# Nanobody replacements against a Desulfosarcina cetonica alcohol dehydrogenase

The target is an iron-containing alcohol dehydrogenase from Desulfosarcina cetonica, possibly a single domain of it.

Target sequence: MAFSNASLGLDHALAHSLGGKLDVAHGLIHPVLLPSVMRFNLPSCVEKMANIGEIIIGRRLSGAEATAREGIARLEAFFADFNISTRLRDIVSDCDVLPKICEMALHDTCLVTNPREADVDAMLDICKACW

Starting nanobody, numbered sequentially along the chain: QVQLQESGGGLEQPGGSLRLSCATSGVGFSPNDMGWYRQAPGKQRELVATFSSDGRTNYADFVEGRFTISRDNAKNTVYLQMNGLRPEDTAVYYCHAAFLLRIFGMRFDYWGQGTQVTVSS

Every structure and binding effect described here is a computational prediction, not a measurement.

## p.Leu101Trp and p.Phe108Leu

The binder is changed by p.Leu101Trp and p.Phe108Leu, both in CDR3. What follows for predicted binding is a large impairment relative to the parent, the best design so far and here the starting one.

The parent's Leu101 rests against target Phe78 and Phe79, and its Phe108 against target Phe78 and Ile84. The candidate has no reliable pose, so its contacts are unknown. Adding bulk at one position while removing a ring at the other may spoil the fit around target Phe78, but the effects cannot be separated.

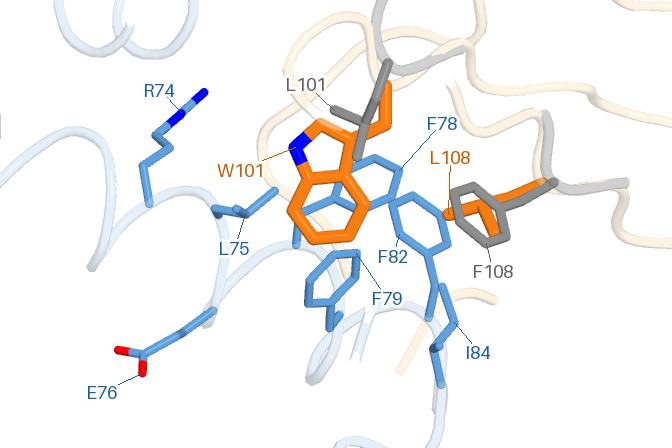
p.Leu101Trp and p.Phe108Leu, laid onto the parent's pose near target Phe78, Phe79 and Ile84, with old side chains gray, new ones orange and target residues blue. Only one of the repeated predictions is pictured each time, with dashes for its possible hydrogen bonds; the text goes by what most predictions agree on, which may be fewer bonds.

## p.Gly28Met and p.Ile103Met

Relative to the parent, p.Gly28Met in CDR1 with p.Ile103Met in CDR3 is likely to be strongly detrimental to binding.

The backbone of binder Gly28 hydrogen-bonds to target Arg74 and Asp81. Binder Ile103 touches target Phe3, Ile52 and Ile55, and its backbone bonds to that of Phe3. The candidate cannot be placed with confidence. Methionine is hydrophobic, but its long, flexible chain may fit poorly at either site.

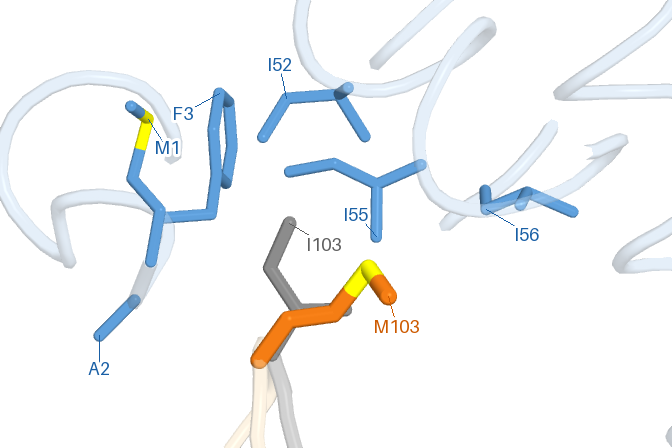
p.Ile103Met beside target Phe3, Ile52 and Ile55.

## p.Ile103Leu and p.Met106Arg

The next candidate carries p.Ile103Leu and p.Met106Arg. The predicted verdict is a severely impaired binder.

The parent's Met106, in CDR3, lies against target His30, Pro31 and Phe79. Arginine would bring a charge to this largely nonpolar patch, while leucine moves the branch of the side chain that meets target Ile52 and Ile55. Either could be costly, and no dependable pose emerges to distinguish them.

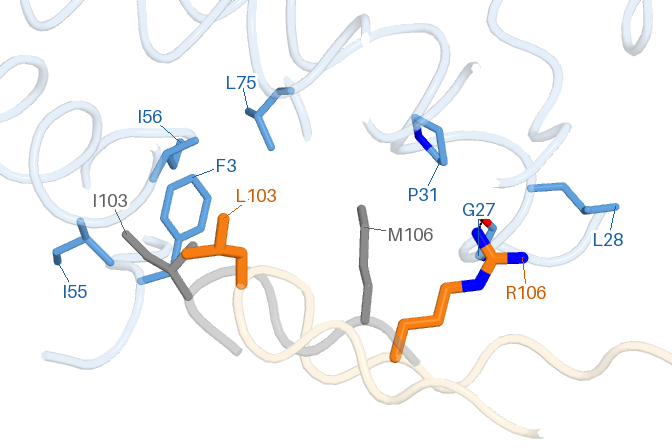
p.Ile103Leu and p.Met106Arg with target Phe3, Pro31 and Ile55.

## p.Arg102Lys and p.Phe108Met

With p.Arg102Lys and p.Phe108Met, the binder shows no net change in predicted binding.

Neither arginine nor lysine at binder position 102, in CDR3, holds a steady contact. Met108 meets target Phe78 and Ile84 as phenylalanine does, suggesting that a ring is not essential there. Binder Phe29 gains target Ala77 and Asp81, while binder Leu101 loses target Phe79. In the framework, Gln1 leaves target Asn83 and Val2 loses its backbone bond to target Asp81. The parent is kept.

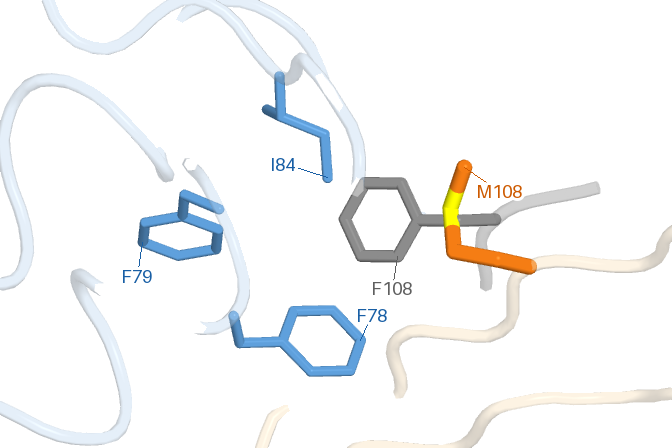
p.Phe108Met beside target Phe78, Phe79 and Ile84.

## p.Gly26Arg and p.Ile103Asn

The pairing of p.Gly26Arg and p.Ile103Asn is expected to harm binding greatly compared with the parent.

Binder Gly26, in CDR1, only grazes target Asp81, and with the candidate's pose uncertain there is no evidence that arginine forms a salt bridge. Asparagine would put a polar amide against target Phe3, Ile52 and Ile55, whose side chains cannot replace the water it gives up. That is a plausible cause, though not an isolated one.

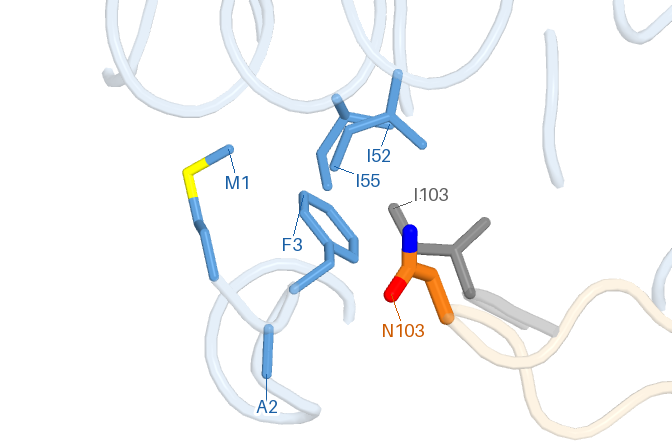
p.Ile103Asn near target Phe3, Ile52 and Ile55.

## p.Arg102Tyr and p.Ile103Leu

For the p.Arg102Tyr and p.Ile103Leu variant, the computed verdict is an impaired binder.

Binder Arg102 has no lasting contact to lose, and the candidate yields no trustworthy pose. Leucine at 103 has now accompanied a decline with different partners, which suggests that it suits the patch around target Ile52 less well than isoleucine does. Tyrosine's share is unknown.

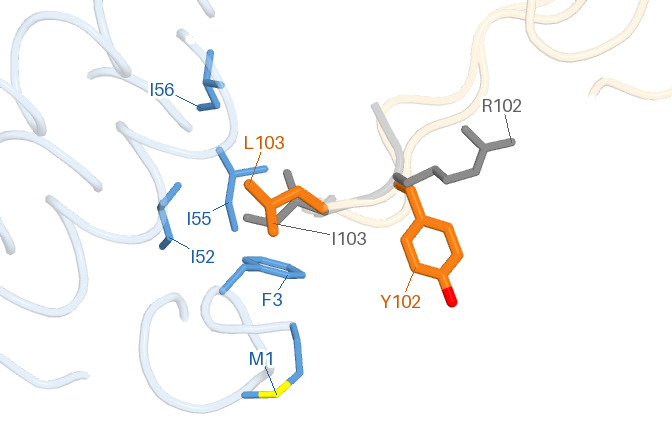
p.Arg102Tyr and p.Ile103Leu with target Phe3, Ile52 and Ile55.

## p.Ile103Val and p.Phe108Leu

The binder receives p.Ile103Val and p.Phe108Leu. The predicted consequence is a steep loss of binding.

Both replacements keep hydrophobic character but reduce size, valine opposite target Ile52 and Ile55, and leucine opposite target Phe78 and Ile84. No convincing pose results. Shape may matter as much as hydrophobicity at these sites, although Leu108 also appears in an earlier impaired candidate and valine need not be responsible.

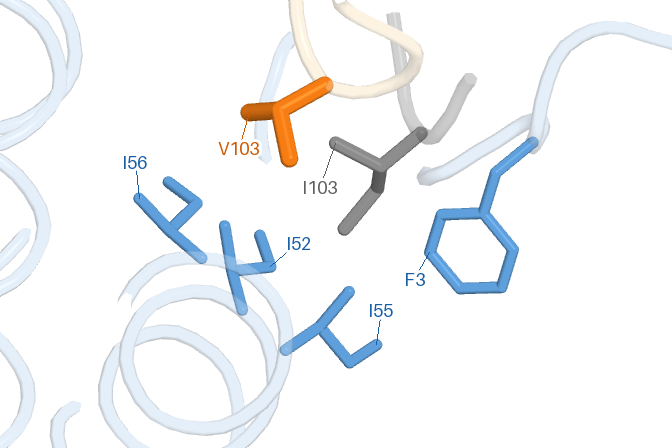
p.Ile103Val, laid onto the parent's pose, beside target Phe3, Ile52, Ile55 and Ile56.

## p.Gly28Pro and p.Phe29Leu

Against the parent, the CDR1 replacements p.Gly28Pro and p.Phe29Leu are likely to be neutral for binding.

Binder Pro28, which has no backbone NH, loses glycine's hydrogen bonds to target Arg74 and Asp81 and just brushes the latter. Binder Phe29 touches target Arg74, Phe78 and Phe82, whereas Leu29 keeps only Phe82. Binder Phe99 and Phe108 also lose target Phe78, and Leu101 loses target Phe79. The contacts do not explain why so thinned an interface fares about as well. The parent stays.

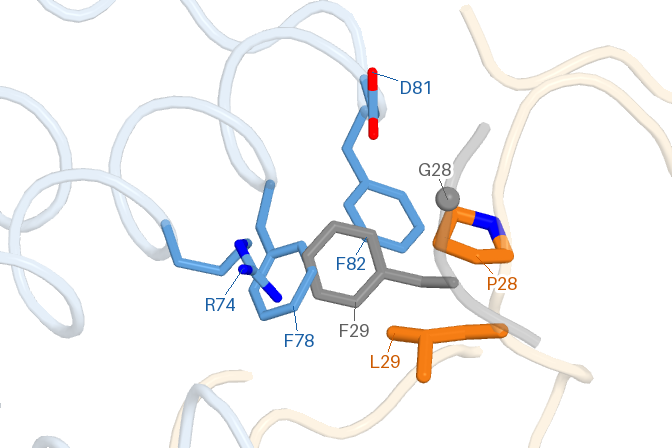
p.Gly28Pro and p.Phe29Leu with target Arg74, Phe78, Asp81 and Phe82.

## p.Phe99Lys and p.Leu101Tyr

This candidate combines p.Phe99Lys and p.Leu101Tyr in CDR3. Its predicted verdict is a much weaker binder.

In the parent, Phe99 sits on target Phe78 and Phe82, and Leu101 on target Phe78 and Phe79. The candidate's placement is unresolved. Lysine may cover this aromatic surface poorly and be costly to bury, and tyrosine, like tryptophan earlier, may be too large for position 101.

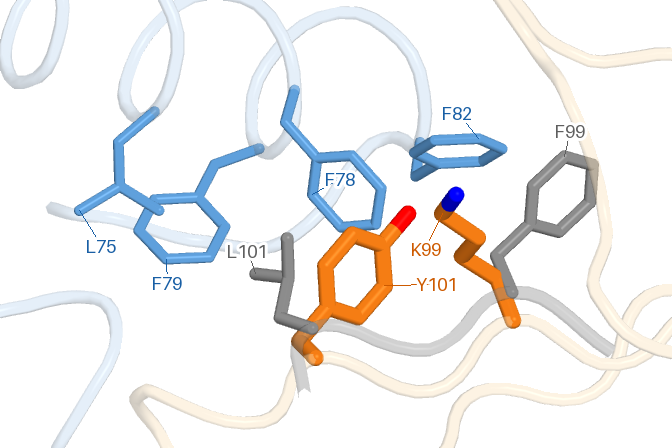
p.Phe99Lys and p.Leu101Tyr, laid onto the parent's pose, near target Phe78, Phe79 and Phe82.

## p.Gly26Asp and p.Gly28Thr

The binder is altered by p.Gly26Asp and p.Gly28Thr, with no net effect on predicted binding.

Binder Asp26 remains at the fringe of target Asp81, as glycine is. Binder Thr28 keeps the backbone bond to Asp81 and adds a side-chain hydrogen bond to it, but loses the bond to target Arg74. Packing against Asp81 passes from binder Val27 to Val2. These exchanges appear to balance, and neither replacement is carried forward.

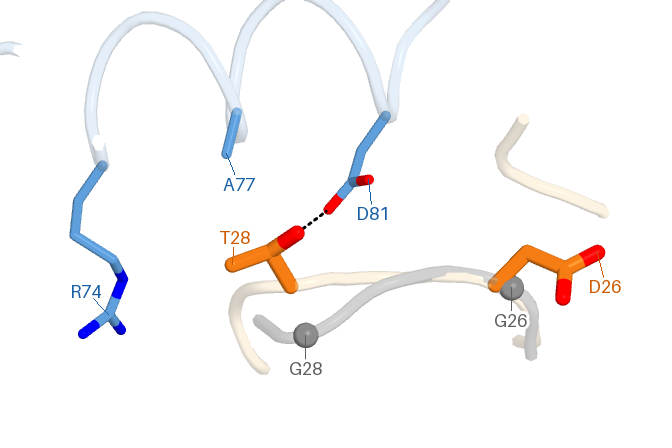
p.Gly26Asp and p.Gly28Thr near target Arg74, Ala77 and Asp81.

## p.Gly28Glu and p.Phe99Pro

Relative to the parent, p.Gly28Glu with p.Phe99Pro is predicted to be highly detrimental to binding.

Glutamate brings a negative charge near target Asp81. Proline removes the ring that covers target Phe78 and Phe82 and constrains the backbone near the start of CDR3. Repulsion, lost packing and an altered loop are all possible explanations, since the model finds no secure pose.

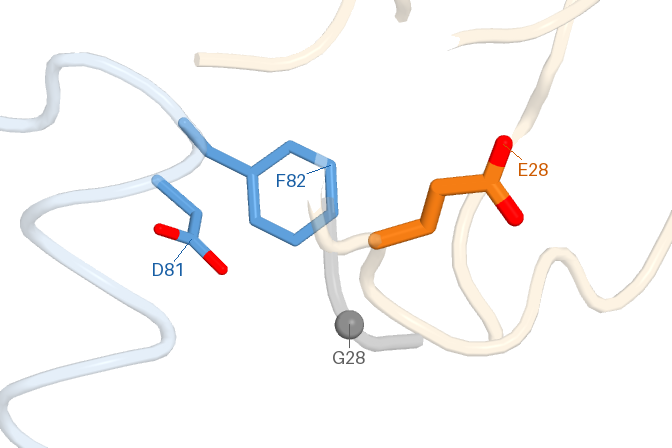
p.Gly28Glu, laid onto the parent's pose, beside target Asp81 and Phe82.

## p.Ile103Leu and p.Phe108Ala

Next is the variant with p.Ile103Leu and p.Phe108Ala. The computed verdict is a greatly impaired binder.

Alanine at binder position 108 is probably too short to reach target Phe78 and Ile84. Leucine at 103, opposite target Ile52 and Ile55, once more accompanies an uncertain pose. The loss cannot be divided between them.

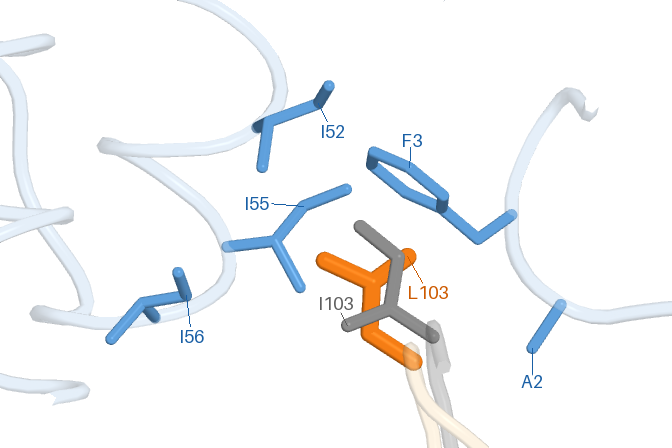
p.Ile103Leu near target Phe3, Ile52, Ile55 and Ile56.

## p.Phe99Trp and p.Phe108Tyr

The binder is changed by p.Phe99Trp and p.Phe108Tyr. What follows for predicted binding is an enhancement.

Each new ring keeps its predecessor's partners: binder Trp99 lies on target Phe78 and Phe82, and Tyr108 on target Phe78 and Ile84. The contacts therefore do not account for the gain, though slightly larger aromatic side chains may cover the same surface more fully. Both replacements are carried forward, and this candidate becomes the parent.

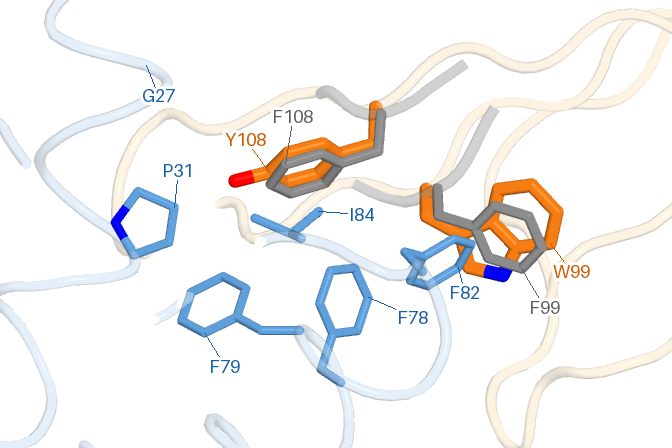
p.Phe99Trp and p.Phe108Tyr with target Phe78, Phe79, Phe82 and Ile84.

## p.Phe29Ile and p.Tyr110Leu

Relative to the new parent, p.Phe29Ile with p.Tyr110Leu is likely to be beneficial for binding.

Binder Phe29 touches target Arg74 and Phe78 in this parent, and Ile29 keeps both while also reaching target Ile56. At the end of CDR3, binder Tyr110 packs against target Phe82 and hydrogen-bonds to its backbone, but Leu110 makes no steady contact.

Elsewhere, binder Tyr108 picks up target Phe82 and Val2 packs against target Asp81. Binder Val27, Leu101 and Met106 lose target Phe82, Phe79 and His30, respectively. The repacking may outweigh the lost hydrogen bond, though neither replacement can be credited alone. Both pass into the parent.

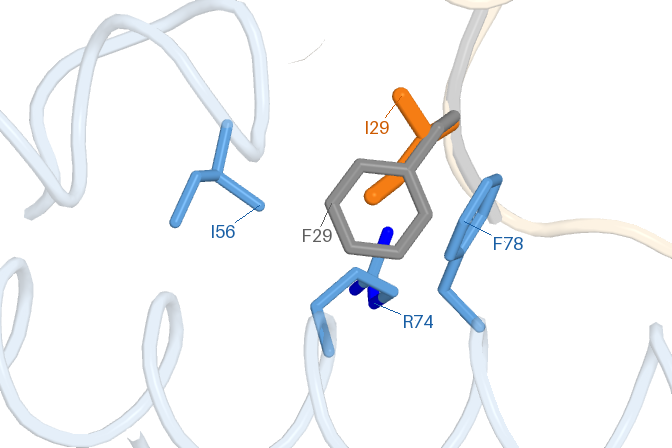
p.Phe29Ile near target Ile56, Arg74 and Phe78, with the old binder laid onto the new pose.

## p.Gly28Val and p.Ile103Pro

This candidate carries p.Gly28Val and p.Ile103Pro. The predicted verdict is a greatly improved binder.

In the current parent, Gly28 makes only a backbone bond to target Arg74. Val28 keeps it, restores the bond to target Asp81, and packs against target Arg74, Ala77 and Phe78. Binder Ile103 by now touches only target Ile52, whereas Pro103 meets Ile52 and Ile55. Binder Met106 regains target His30.

Valine seems to fill space against the target helix that glycine leaves empty. Proline may hold CDR3 in a favorable turn, which the other replacements at 103 would not enforce. Their separate contributions are unknown, and both join the parent.

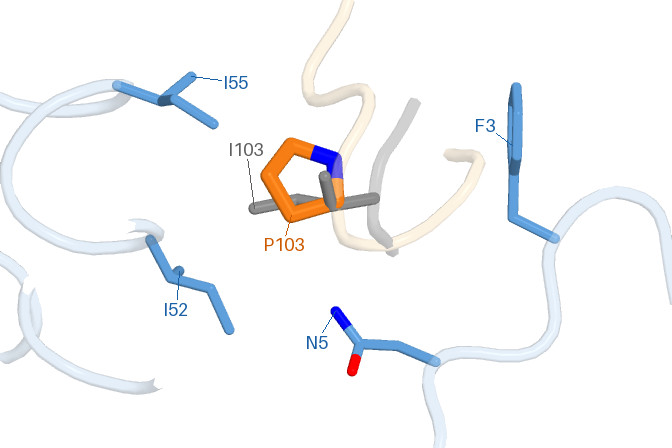
p.Ile103Pro beside target Phe3, Ile52 and Ile55.

## p.Val28Ser and p.Phe104Leu

The binder takes on p.Val28Ser and p.Phe104Leu, and predicted binding is impaired as a result.

Binder Ser28 keeps valine's backbone bonds and adds a side-chain bond to target Asp81, but no longer packs against target Ala77 or Phe78. The parent's Phe104, in CDR3, sits among target Leu8, Leu34, Met38, Ile52, Ile56 and Leu75. Leu104 retains only Leu75 and picks up target Phe3, while binder Met106 loses target His30. The extra hydrogen bond apparently cannot repay the lost nonpolar packing, so the parent is retained.

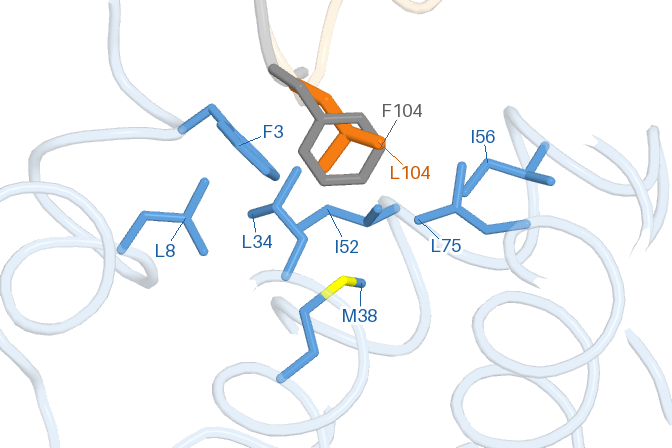
p.Phe104Leu among target Phe3, Leu8, Leu34, Met38, Ile52, Ile56 and Leu75.

## p.Val27Ile and p.Tyr108His

Compared with the parent, p.Val27Ile with p.Tyr108His is expected to be detrimental to binding.

Binder Val27, in CDR1, touches target Phe78 and Asp81, while Ile27 holds no steady contact. Binder Tyr108 spans target Phe78, Phe79, Phe82 and Ile84, and the smaller, more polar histidine keeps only Phe78 and Phe82. Binder Leu110 gains target Phe82, but Val28 loses its packing on target Arg74 and its bond to Asp81, and Met106 loses target His30. Both loops seem to sit less snugly, and the parent is unchanged.

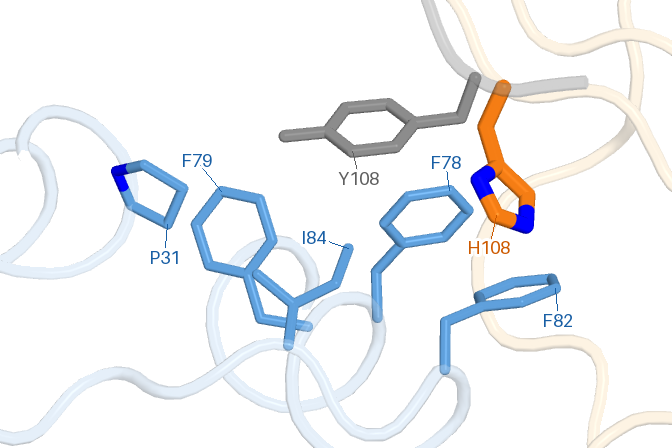
p.Tyr108His near target Phe78, Phe79, Phe82 and Ile84.

## The resulting design

The best design carries p.Gly28Val, p.Phe29Ile, p.Phe99Trp, p.Ile103Pro, p.Phe108Tyr and p.Tyr110Leu. It is predicted to bind far better than the start, with a confidently modelled interface.

Final sequence: QVQLQESGGGLEQPGGSLRLSCATSGVVISPNDMGWYRQAPGKQRELVATFSSDGRTNYADFVEGRFTISRDNAKNTVYLQMNGLRPEDTAVYYCHAAWLLRPFGMRYDLWGQGTQVTVSS

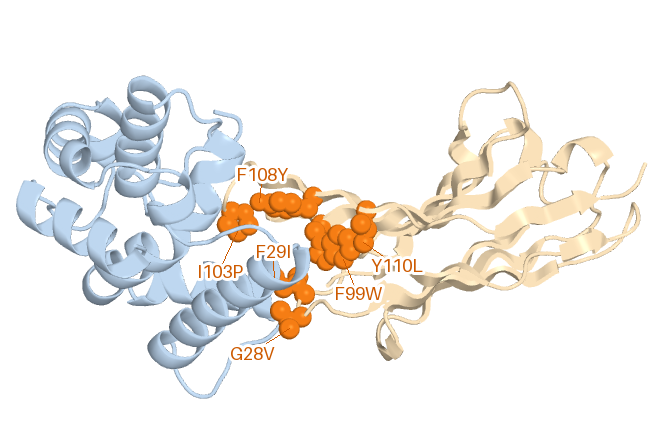
The final complex, with the target pale blue, the binder pale orange and the side chains that differ from the start as orange spheres.

## What this target wants from a binder

The predictions favor close nonpolar coverage of two neighboring target regions. On the aromatic surface of target Phe78, Phe79 and Phe82, they favor large rings at binder 99 and 108, best as tryptophan and tyrosine, with leucine at 101 and methionine at 106 alongside. In the hydrophobic pocket around target Leu34, Met38, Ile56 and Leu75, they favor binder Phe104, with Pro103 against target Ile52 and Ile55.

In CDR1, they favor the compact, branched Val27, Val28 and Ile29, with backbone bonds from binder Val28 to target Arg74 and Asp81 and from framework Val2 to Asp81. Binder positions 26, 102 and 110 make little direct contact in the final design.

The predictions disfavor candidates with charge at binder 28, 99 or 106, proline at 99, large rings at 101, leucine at 104, or leucine, alanine or histidine at 108. At 103, even near relatives of isoleucine accompany predicted losses. Because every replacement comes paired with another, these preferences are firmest for the combinations actually modelled.